# Shaping a nanobody interface against a DUF3617 family protein

The target is a DUF3617 family protein from Hyphomicrobiales, and the sequence used here may represent one domain of it. The site combines loops rich in acidic residues, threonines and tyrosines with neighbouring strands that carry both polar and nonpolar side chains.

Target sequence: MKLIGSAILIATLMTAISGQAQSAETGGSIFGTWKGKYAESCKAVRNETTEDFLVIGKKTVKRYEGNCAITKHTSKGASHIIQFLCETEGETVRDSLNITQLNANKISIAGAGEYERCK

The binder is a 123-residue nanobody (VHH), which starts as: AVQLQASGGGFVQPGGSLRLSCAASGFTFSRYAMGWFRQAPGKEREFVSAISRRGLDTYYADSVKGRFTISRDNSKNTVYLQMNSLRAEDTATYYCAANGSFHSPNIEAYDYWGQGTQVTVSS

Computed backbone of the complex, before any changes:
Amino acid sequence: MKLIGSAILIATLMTAISGQAQSAETGGSIFGTWKGKYAESCKAVRNETTEDFLVIGKKTVKRYEGNCAITKHTSKGASHIIQFLCETEGETVRDSLNITQLNANKISIAGAGEYERCK
Amino acid sequence: AVQLQASGGGFVQPGGSLRLSCAASGFTFSRYAMGWFRQAPGKEREFVSAISRRGLDTYYADSVKGRFTISRDNSKNTVYLQMNSLRAEDTATYYCAANGSFHSPNIEAYDYWGQGTQVTVSS
């Protein structure tokens, strides 16, 4: 079995995975304000008169109940898994988003459908 | 244990009204979007209406728009369906369901289901 010497290759792979995340930020980033299909408009998202939105930042996800802290962001090509923690009503809730970037202005979220970028 | 107890069904003449209620227990109600589905004998279960966790967003199947109104009271852990202008084709068992992710018309998105309440529209 591989010892610490073989861990250098494993650490290099982990570093390479971290380096791959940079390309997602430059060419059709998932970061931004996203309107779900059940929100009437991006104005409703900005005014918080709809619950069907997401604001995805590098360290936070904002939903209708407030900001959640991202604990892990894994990406491979257009696929992203974001794990995060929310504090709501005195409880800590762990959740995740499975996101496919369709183009610069559209993402698909597993179980939730397509979201459009708000500008 | 999770329970969704639907009630308020019954017999009504065409053009009449009914109000369905669905009382929830065993989970944090305010974190769940709620939906109403219906199933007539020999038919697949179909979407009727859904409401977001805080009630800011509501959705209706085209066949019920303008006649049905979904609402919720998070202080009572209850979701409602006000059904007006009822028609014979509204005859079905009505099920409430809870979705912990996002409000959705997709039946597969719902985690918890009630046993249903019968609505029969007949002269």
């Amino acid at each position: 079995m591989k010892l610490i010497g073989s861990a250098i290759l494993i650490a290099t792979l982990m570093t390479a995975i971290s380096g791959q995340a940079q390309s997602a930020e430059t060419g059709g980033s998932i970061f931004g304000t996203w309107k779900g299909k059940y929100a009437e408009s991006c104005k409703a998202v900005r005014n918080e008169t709809t619950e069907d939105f997401l604001v995805i930042g590098k360290k936070t996800v904002k939903r209708y109940e407030g900001n959640c802290a991202i604990t892990k962001h894994t990406s491979k090509g257009a696929s992203h898994i974001i794990q995060f923690l929310c504090e709501t009503e005195g409880e800590t809730v762990r959740d995740s988003l499975n996101i496919t970037q369709l183009n610069a202005n559209k993402i698909s979220i597993a179980g939730a459908g397509e979201y459009e970028r708000c500008k | 244990a999770v329970q969704l107890q639907a009630s308020g069904g019954g017999f009504v003449q065409p053009g009449g009204s009914l109000r369905l209620s669905c009382a929830a227990s065993g989970f944090t109600f305010s974190r769940y979007a709620m939906g109403w589905f219906r199933q007539a004998p020999g038919k697949e279960r179909e979407f009727v209406s859904a409401i977001s966790r805080r009630g800011l967003d509501t959705y209706y199947a085209d066949s019920v728009k303008g006649r049905f109104t979904i609402s919720r009271d998070n202080s009572k852990n209850t979701v409602y369906l006000q059904m007006n202008s009822l028609r014979a084709e509204d005859t079905a068992t009505y099920y409430c369901a809870a979705n912990g992710s996002f409000h959705s018309p997709n039946i597969e998105a719902y985690d918890y289901w009630g046993q249903g309440t019968q609505v029969t529209v007949s002269s």

Residues are numbered sequentially along each chain, without an antibody numbering scheme. All structures are computational predictions, and the outcomes are calculated from their interfaces rather than measured. Each candidate makes one swap in the incumbent, the best design so far, and is compared with it.

## CDR2 and its flanking loops

The first candidate swaps R to K at position 54, in CDR2, and is predicted to boost binding. Both residues lie against target E51 and Y64 and hydrogen-bond to E51 through their backbone. Lysine also forms a salt bridge with target E89, while binder L56 replaces binder R53 against Y64. Since the charge is unchanged, the gain probably reflects better placement of that charge. This candidate becomes the incumbent.

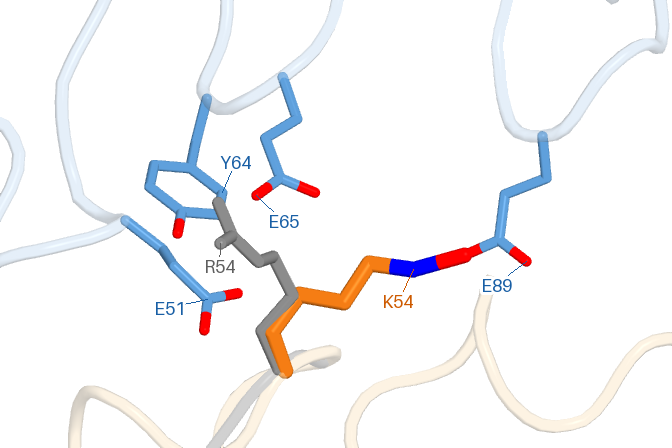
R to K at position 54, with the old side chain gray, the new one orange, and target E51, Y64, E65 and E89 blue. Each close-up shows one of several predicted models, with close polar atoms joined by dashes; some don't hold up in repeat predictions, and the text doesn't count them.

Swapping P to E at position 105, in CDR3, leaves predicted affinity about the same. Proline rests on target Y38, whereas glutamate makes a backbone hydrogen bond to Y38 and a salt bridge with target K37. The polar contacts may only repay the lost packing, and the incumbent stays.

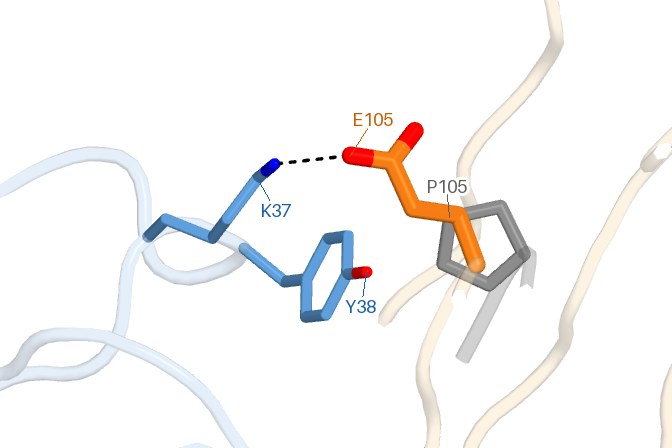
P to E at position 105, beside target K37 and Y38.

With Y to V at position 59, in CDR2, predicted affinity decreases sharply. The tyrosine lies against target Y38, and the valine variant cannot be placed reliably on the target. A short, branched side chain probably cannot reach the surface that the aromatic ring covers. The binder keeps Y59.

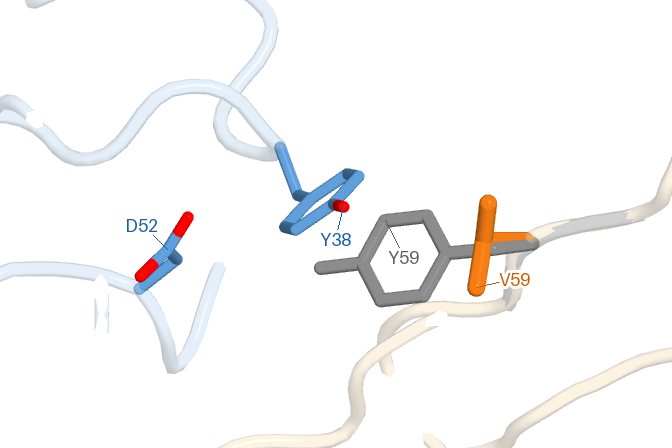
Y to V at position 59, overlaid on the incumbent's pose near target Y38 and D52.

In CDR1, T to R at position 28 is expected to make little difference. Threonine only grazes target E91, while arginine lies along it and forms a salt bridge. Such a pair may gain little once the costs of shedding water and restraining a flexible side chain are paid. The swap is not carried forward.

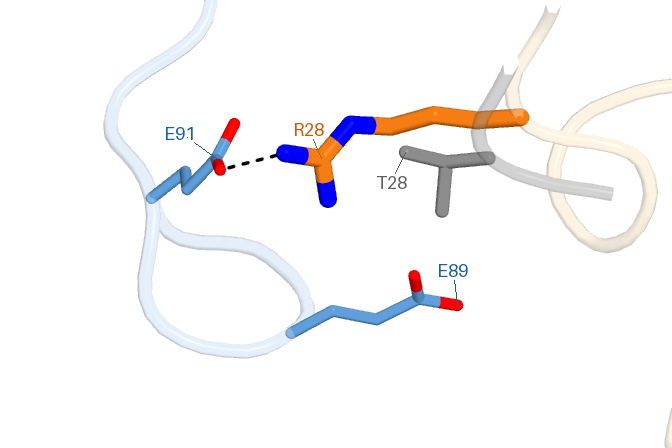
T to R at position 28, with target E89 and E91.

Back in CDR2, D to T at position 57 is predicted to diminish binding greatly. Aspartate sits against target T50 and hydrogen-bonds both to it and to the backbone of target E51. The threonine variant has no dependable modelled pose. Its hydroxyl may be a poor substitute for a carboxylate, whose two oxygens can accept several hydrogen bonds at once. The aspartate stays.

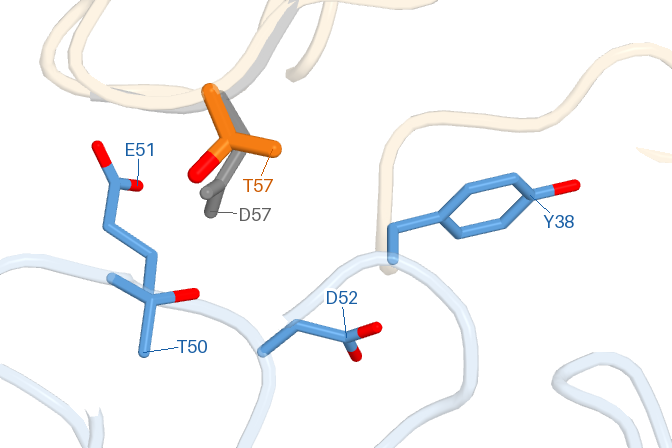
D to T at position 57, superimposed on the incumbent's pose with target Y38, T50, E51 and D52.

The swap of S to K at position 52, also in CDR2, is expected to hurt badly. Serine fits against target E51 and hydrogen-bonds to it. Lysine might seem a natural partner for that glutamate, but the prediction settles on no convincing complex. The likely problem is too little room for a long side chain, and serine is retained.

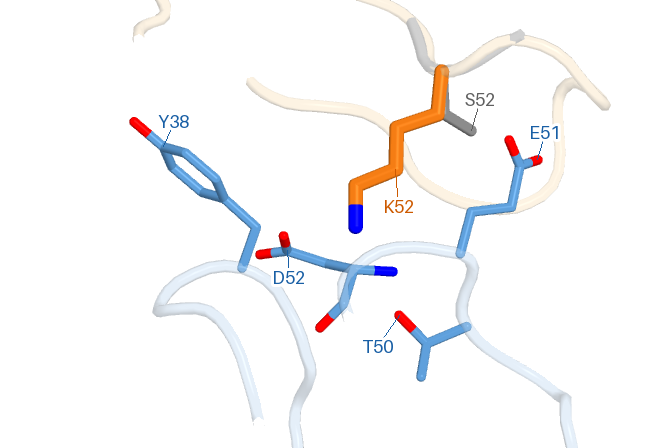
S to K at position 52, laid onto the incumbent's pose beside target Y38, T50, E51 and D52.

## Around the target's tyrosines

Predicted affinity increases with H to M at position 103, in CDR3. In the incumbent, histidine contacts target D52. Methionine instead lies against target Y38, and the binder's pose shifts. A flexible, sulfur-containing side chain suits an aromatic ring, although the shift makes it hard to credit that contact alone. This candidate is the new incumbent.

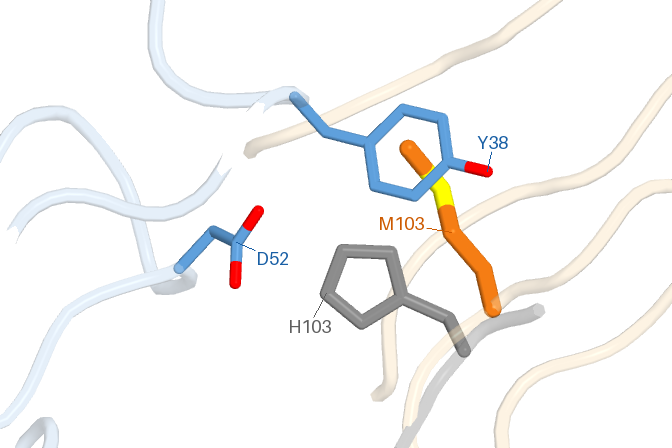
H to M at position 103, near target Y38 and D52.

The next candidate swaps M to W at position 103 and is predicted to diminish binding. Tryptophan still touches target Y38, and binder F102 gains a contact with target L97, so the contacts do not explain the loss. The rigid, bulky ring may simply fit less comfortably. Methionine remains.

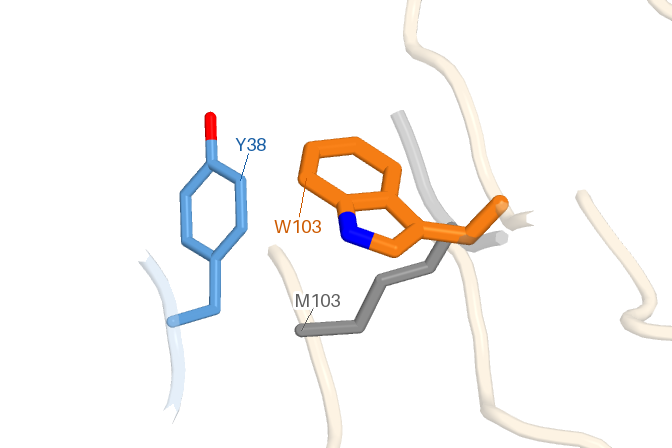
M to W at position 103, with target Y38.

Changing L to R at position 56, in CDR2, brings a large decrease in predicted affinity. Leucine lies across target T49, T50, E51 and Y64, with a backbone hydrogen bond to E51. Arginine keeps all of these and adds a hydrogen bond to Y64, so no lost contact accounts for the result. One possibility is the cost of partly burying a charge where a nonpolar group sat. The incumbent keeps leucine.

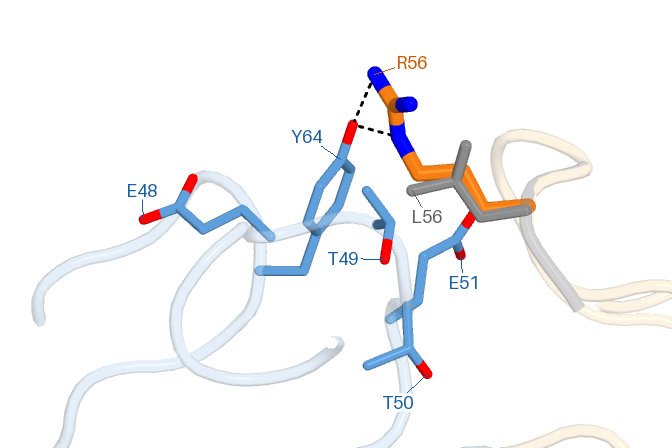
L to R at position 56, among target E48, T49, T50, E51 and Y64.

## CDR3 along the loops and strands

The swap of P to S at position 105 has no appreciable effect on predicted binding. Both residues merely brush target Y38. Elsewhere, binder R31 gains a contact with target T88, and binder F102 with target L54 and L97, but these bring no clear benefit. The incumbent is unchanged.

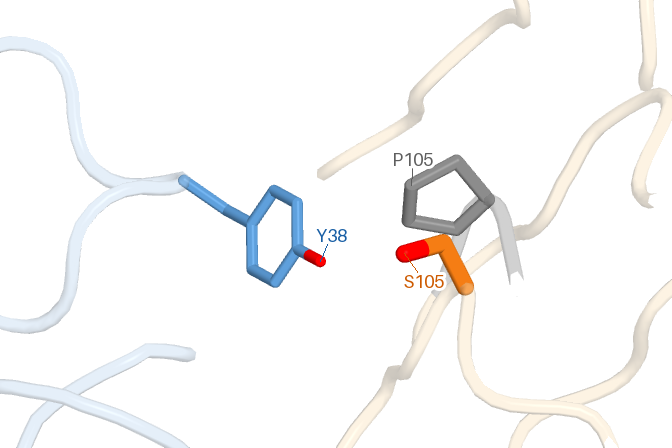
P to S at position 105, beside target Y38.

Tried again in the present incumbent, P to E at position 105 is expected to help. Where proline now hardly reaches target Y38, glutamate hydrogen-bonds to it through both backbone and side chain and forms a salt bridge with target K37. Binder D57 also gains a hydrogen bond to the backbone of target D52.

The only sequence difference from the earlier, neutral attempt is binder M103. The pose shift that accompanies methionine plausibly leaves proline with less to contribute and positions glutamate better, showing how a swap's value can depend on its neighbours. E105 is carried forward.

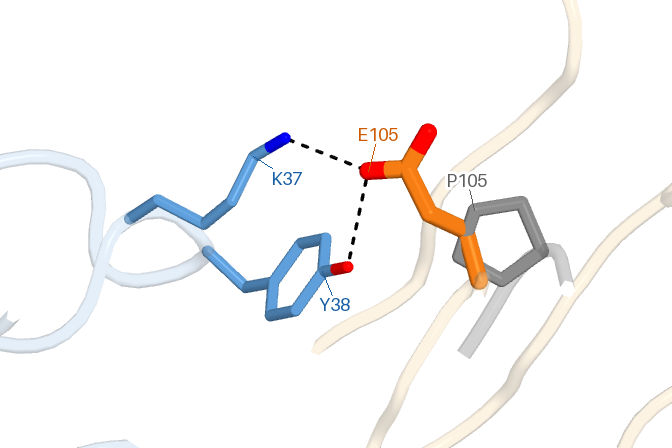
P to E at position 105, shown with target K37 and Y38.

Nearby, S to R at position 101 is predicted to boost binding. Serine has no consistent contact with the target. Arginine reaches a target strand, forming a salt bridge with D95 and a hydrogen bond to the backbone of S96. The bridge between binder K54 and target E89 is lost, but the new attachment appears to outweigh it. R101 joins the incumbent.

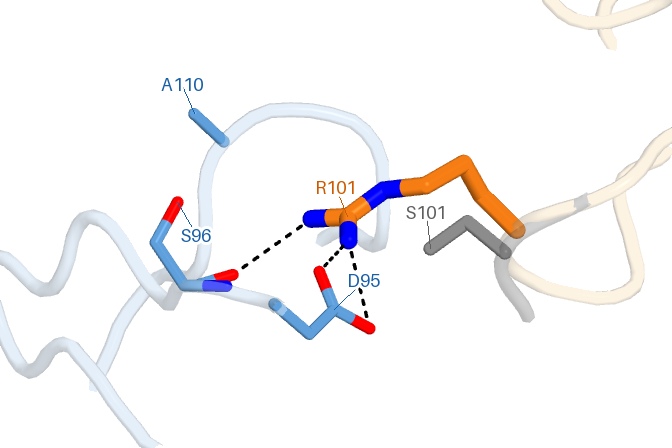
S to R at position 101, with target D95, S96 and A110.

## CDR2 at the acidic loop

With D to H at position 57, predicted affinity decreases steeply. Aspartate hydrogen-bonds to target T50 and the backbone of E51 and D52, despite lying near the like charge of E51. Histidine keeps the bonds to T50 and E51 and touches target Y38, but loses the bond to D52.

Although binder R31 gains a contact with target T88, binder S52 and L56 lose their packing against target E51 and T49 respectively, and binder E105 loses its backbone bond to Y38. The larger ring seems to disturb a closely fitted network, and the swap is dropped.

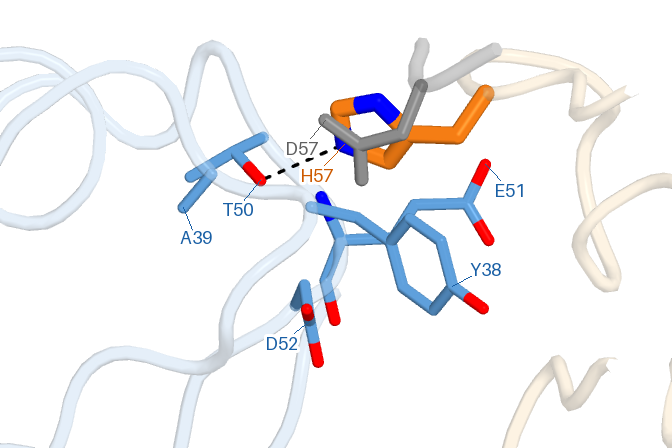
D to H at position 57, among target Y38, A39, T50, E51 and D52.

Swapping R to H at position 53 leaves predicted binding essentially level. Histidine preserves the backbone hydrogen bond to target E51, adds a side-chain bond to it and rests against target Y64. Binder T28, R31 and K54 also gain contacts, while binder L56 loses its contact with Y64. These changes may roughly cancel, and the incumbent keeps arginine.

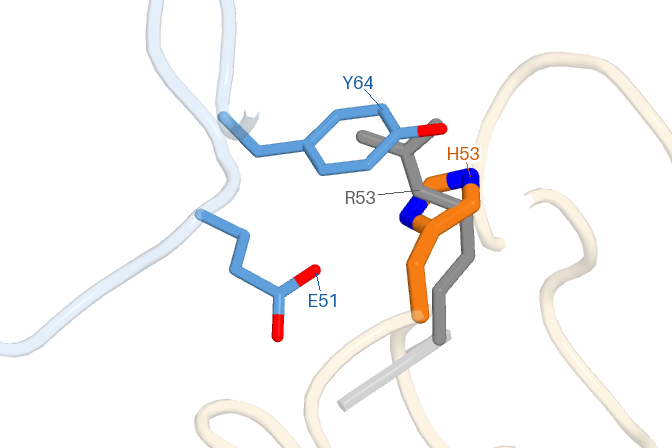
R to H at position 53, beside target E51 and Y64.

The swap of D to R at position 57 is expected to hurt severely. In place of aspartate's bonds to target T50 and the adjoining backbone, no trustworthy arrangement emerges. A positive charge looks attractive beside target E51 and D52, but arginine's side chain is long and donates hydrogen bonds. Together with the threonine and histidine results, this suggests that the position needs a compact carboxylate to accept them. Aspartate is retained.

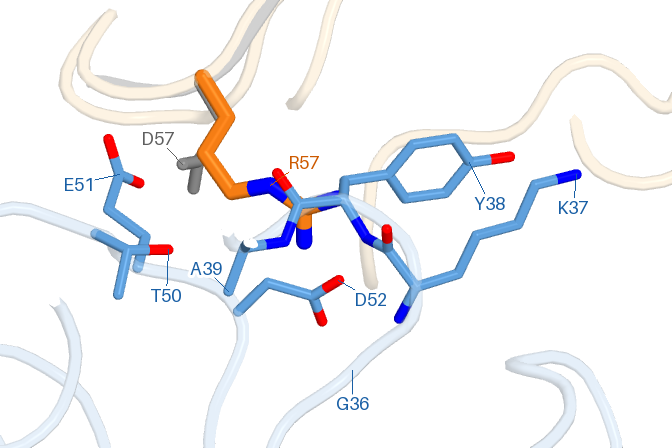
D to R at position 57, overlaid on the incumbent's pose with target K37, Y38, T50, E51 and D52.

## The whole interface

The best design overall carries R to K at position 54, S to R at position 101, H to M at position 103 and P to E at position 105. It is predicted to bind far better than the start, with a confidently modelled interface.

Final sequence: AVQLQASGGGFVQPGGSLRLSCAASGFTFSRYAMGWFRQAPGKEREFVSAISRKGLDTYYADSVKGRFTISRDNSKNTVYLQMNSLRAEDTATYYCAANGRFMSENIEAYDYWGQGTQVTVSS

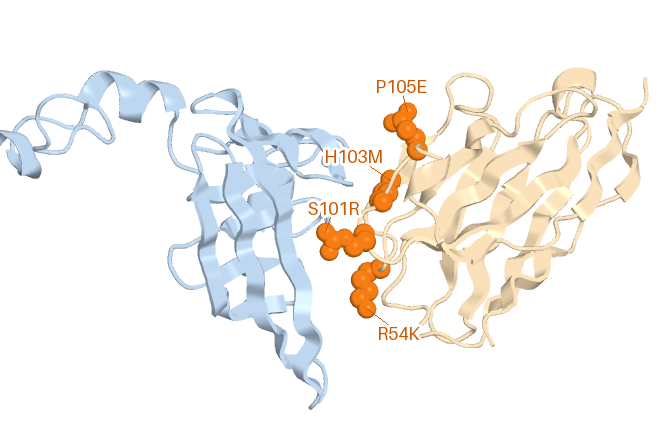
The final complex, with the target pale blue, the binder pale orange and the side chains that differ from the start as orange spheres.

The predictions favor a CDR2 fitted closely around target T50 and E51, with backbone hydrogen bonds from binder positions 53 to 56. The preferred side chains are a small hydroxyl-bearing residue at 52, lysine at 54, a nonpolar leucine at 56, aspartate at 57 and an aromatic ring at 59 against target K37 and Y38.

In CDR3, they favor arginine at 101 for target D95, flexible methionine at 103 for target Y38 and, alongside that methionine, glutamate at 105 for target K37 and Y38. Binder F102, which is never varied, covers the nonpolar target residues L97, I109 and A112.

The predictions argue against long positive side chains at binder positions 52, 56 and 57, even though the facing loop is acidic. They also disfavor threonine or histidine at 57, valine at 59 and tryptophan at 103. Extra contacts at 28 and 53 bring little, so the fit and chemistry of a contact appear to matter more than its mere presence.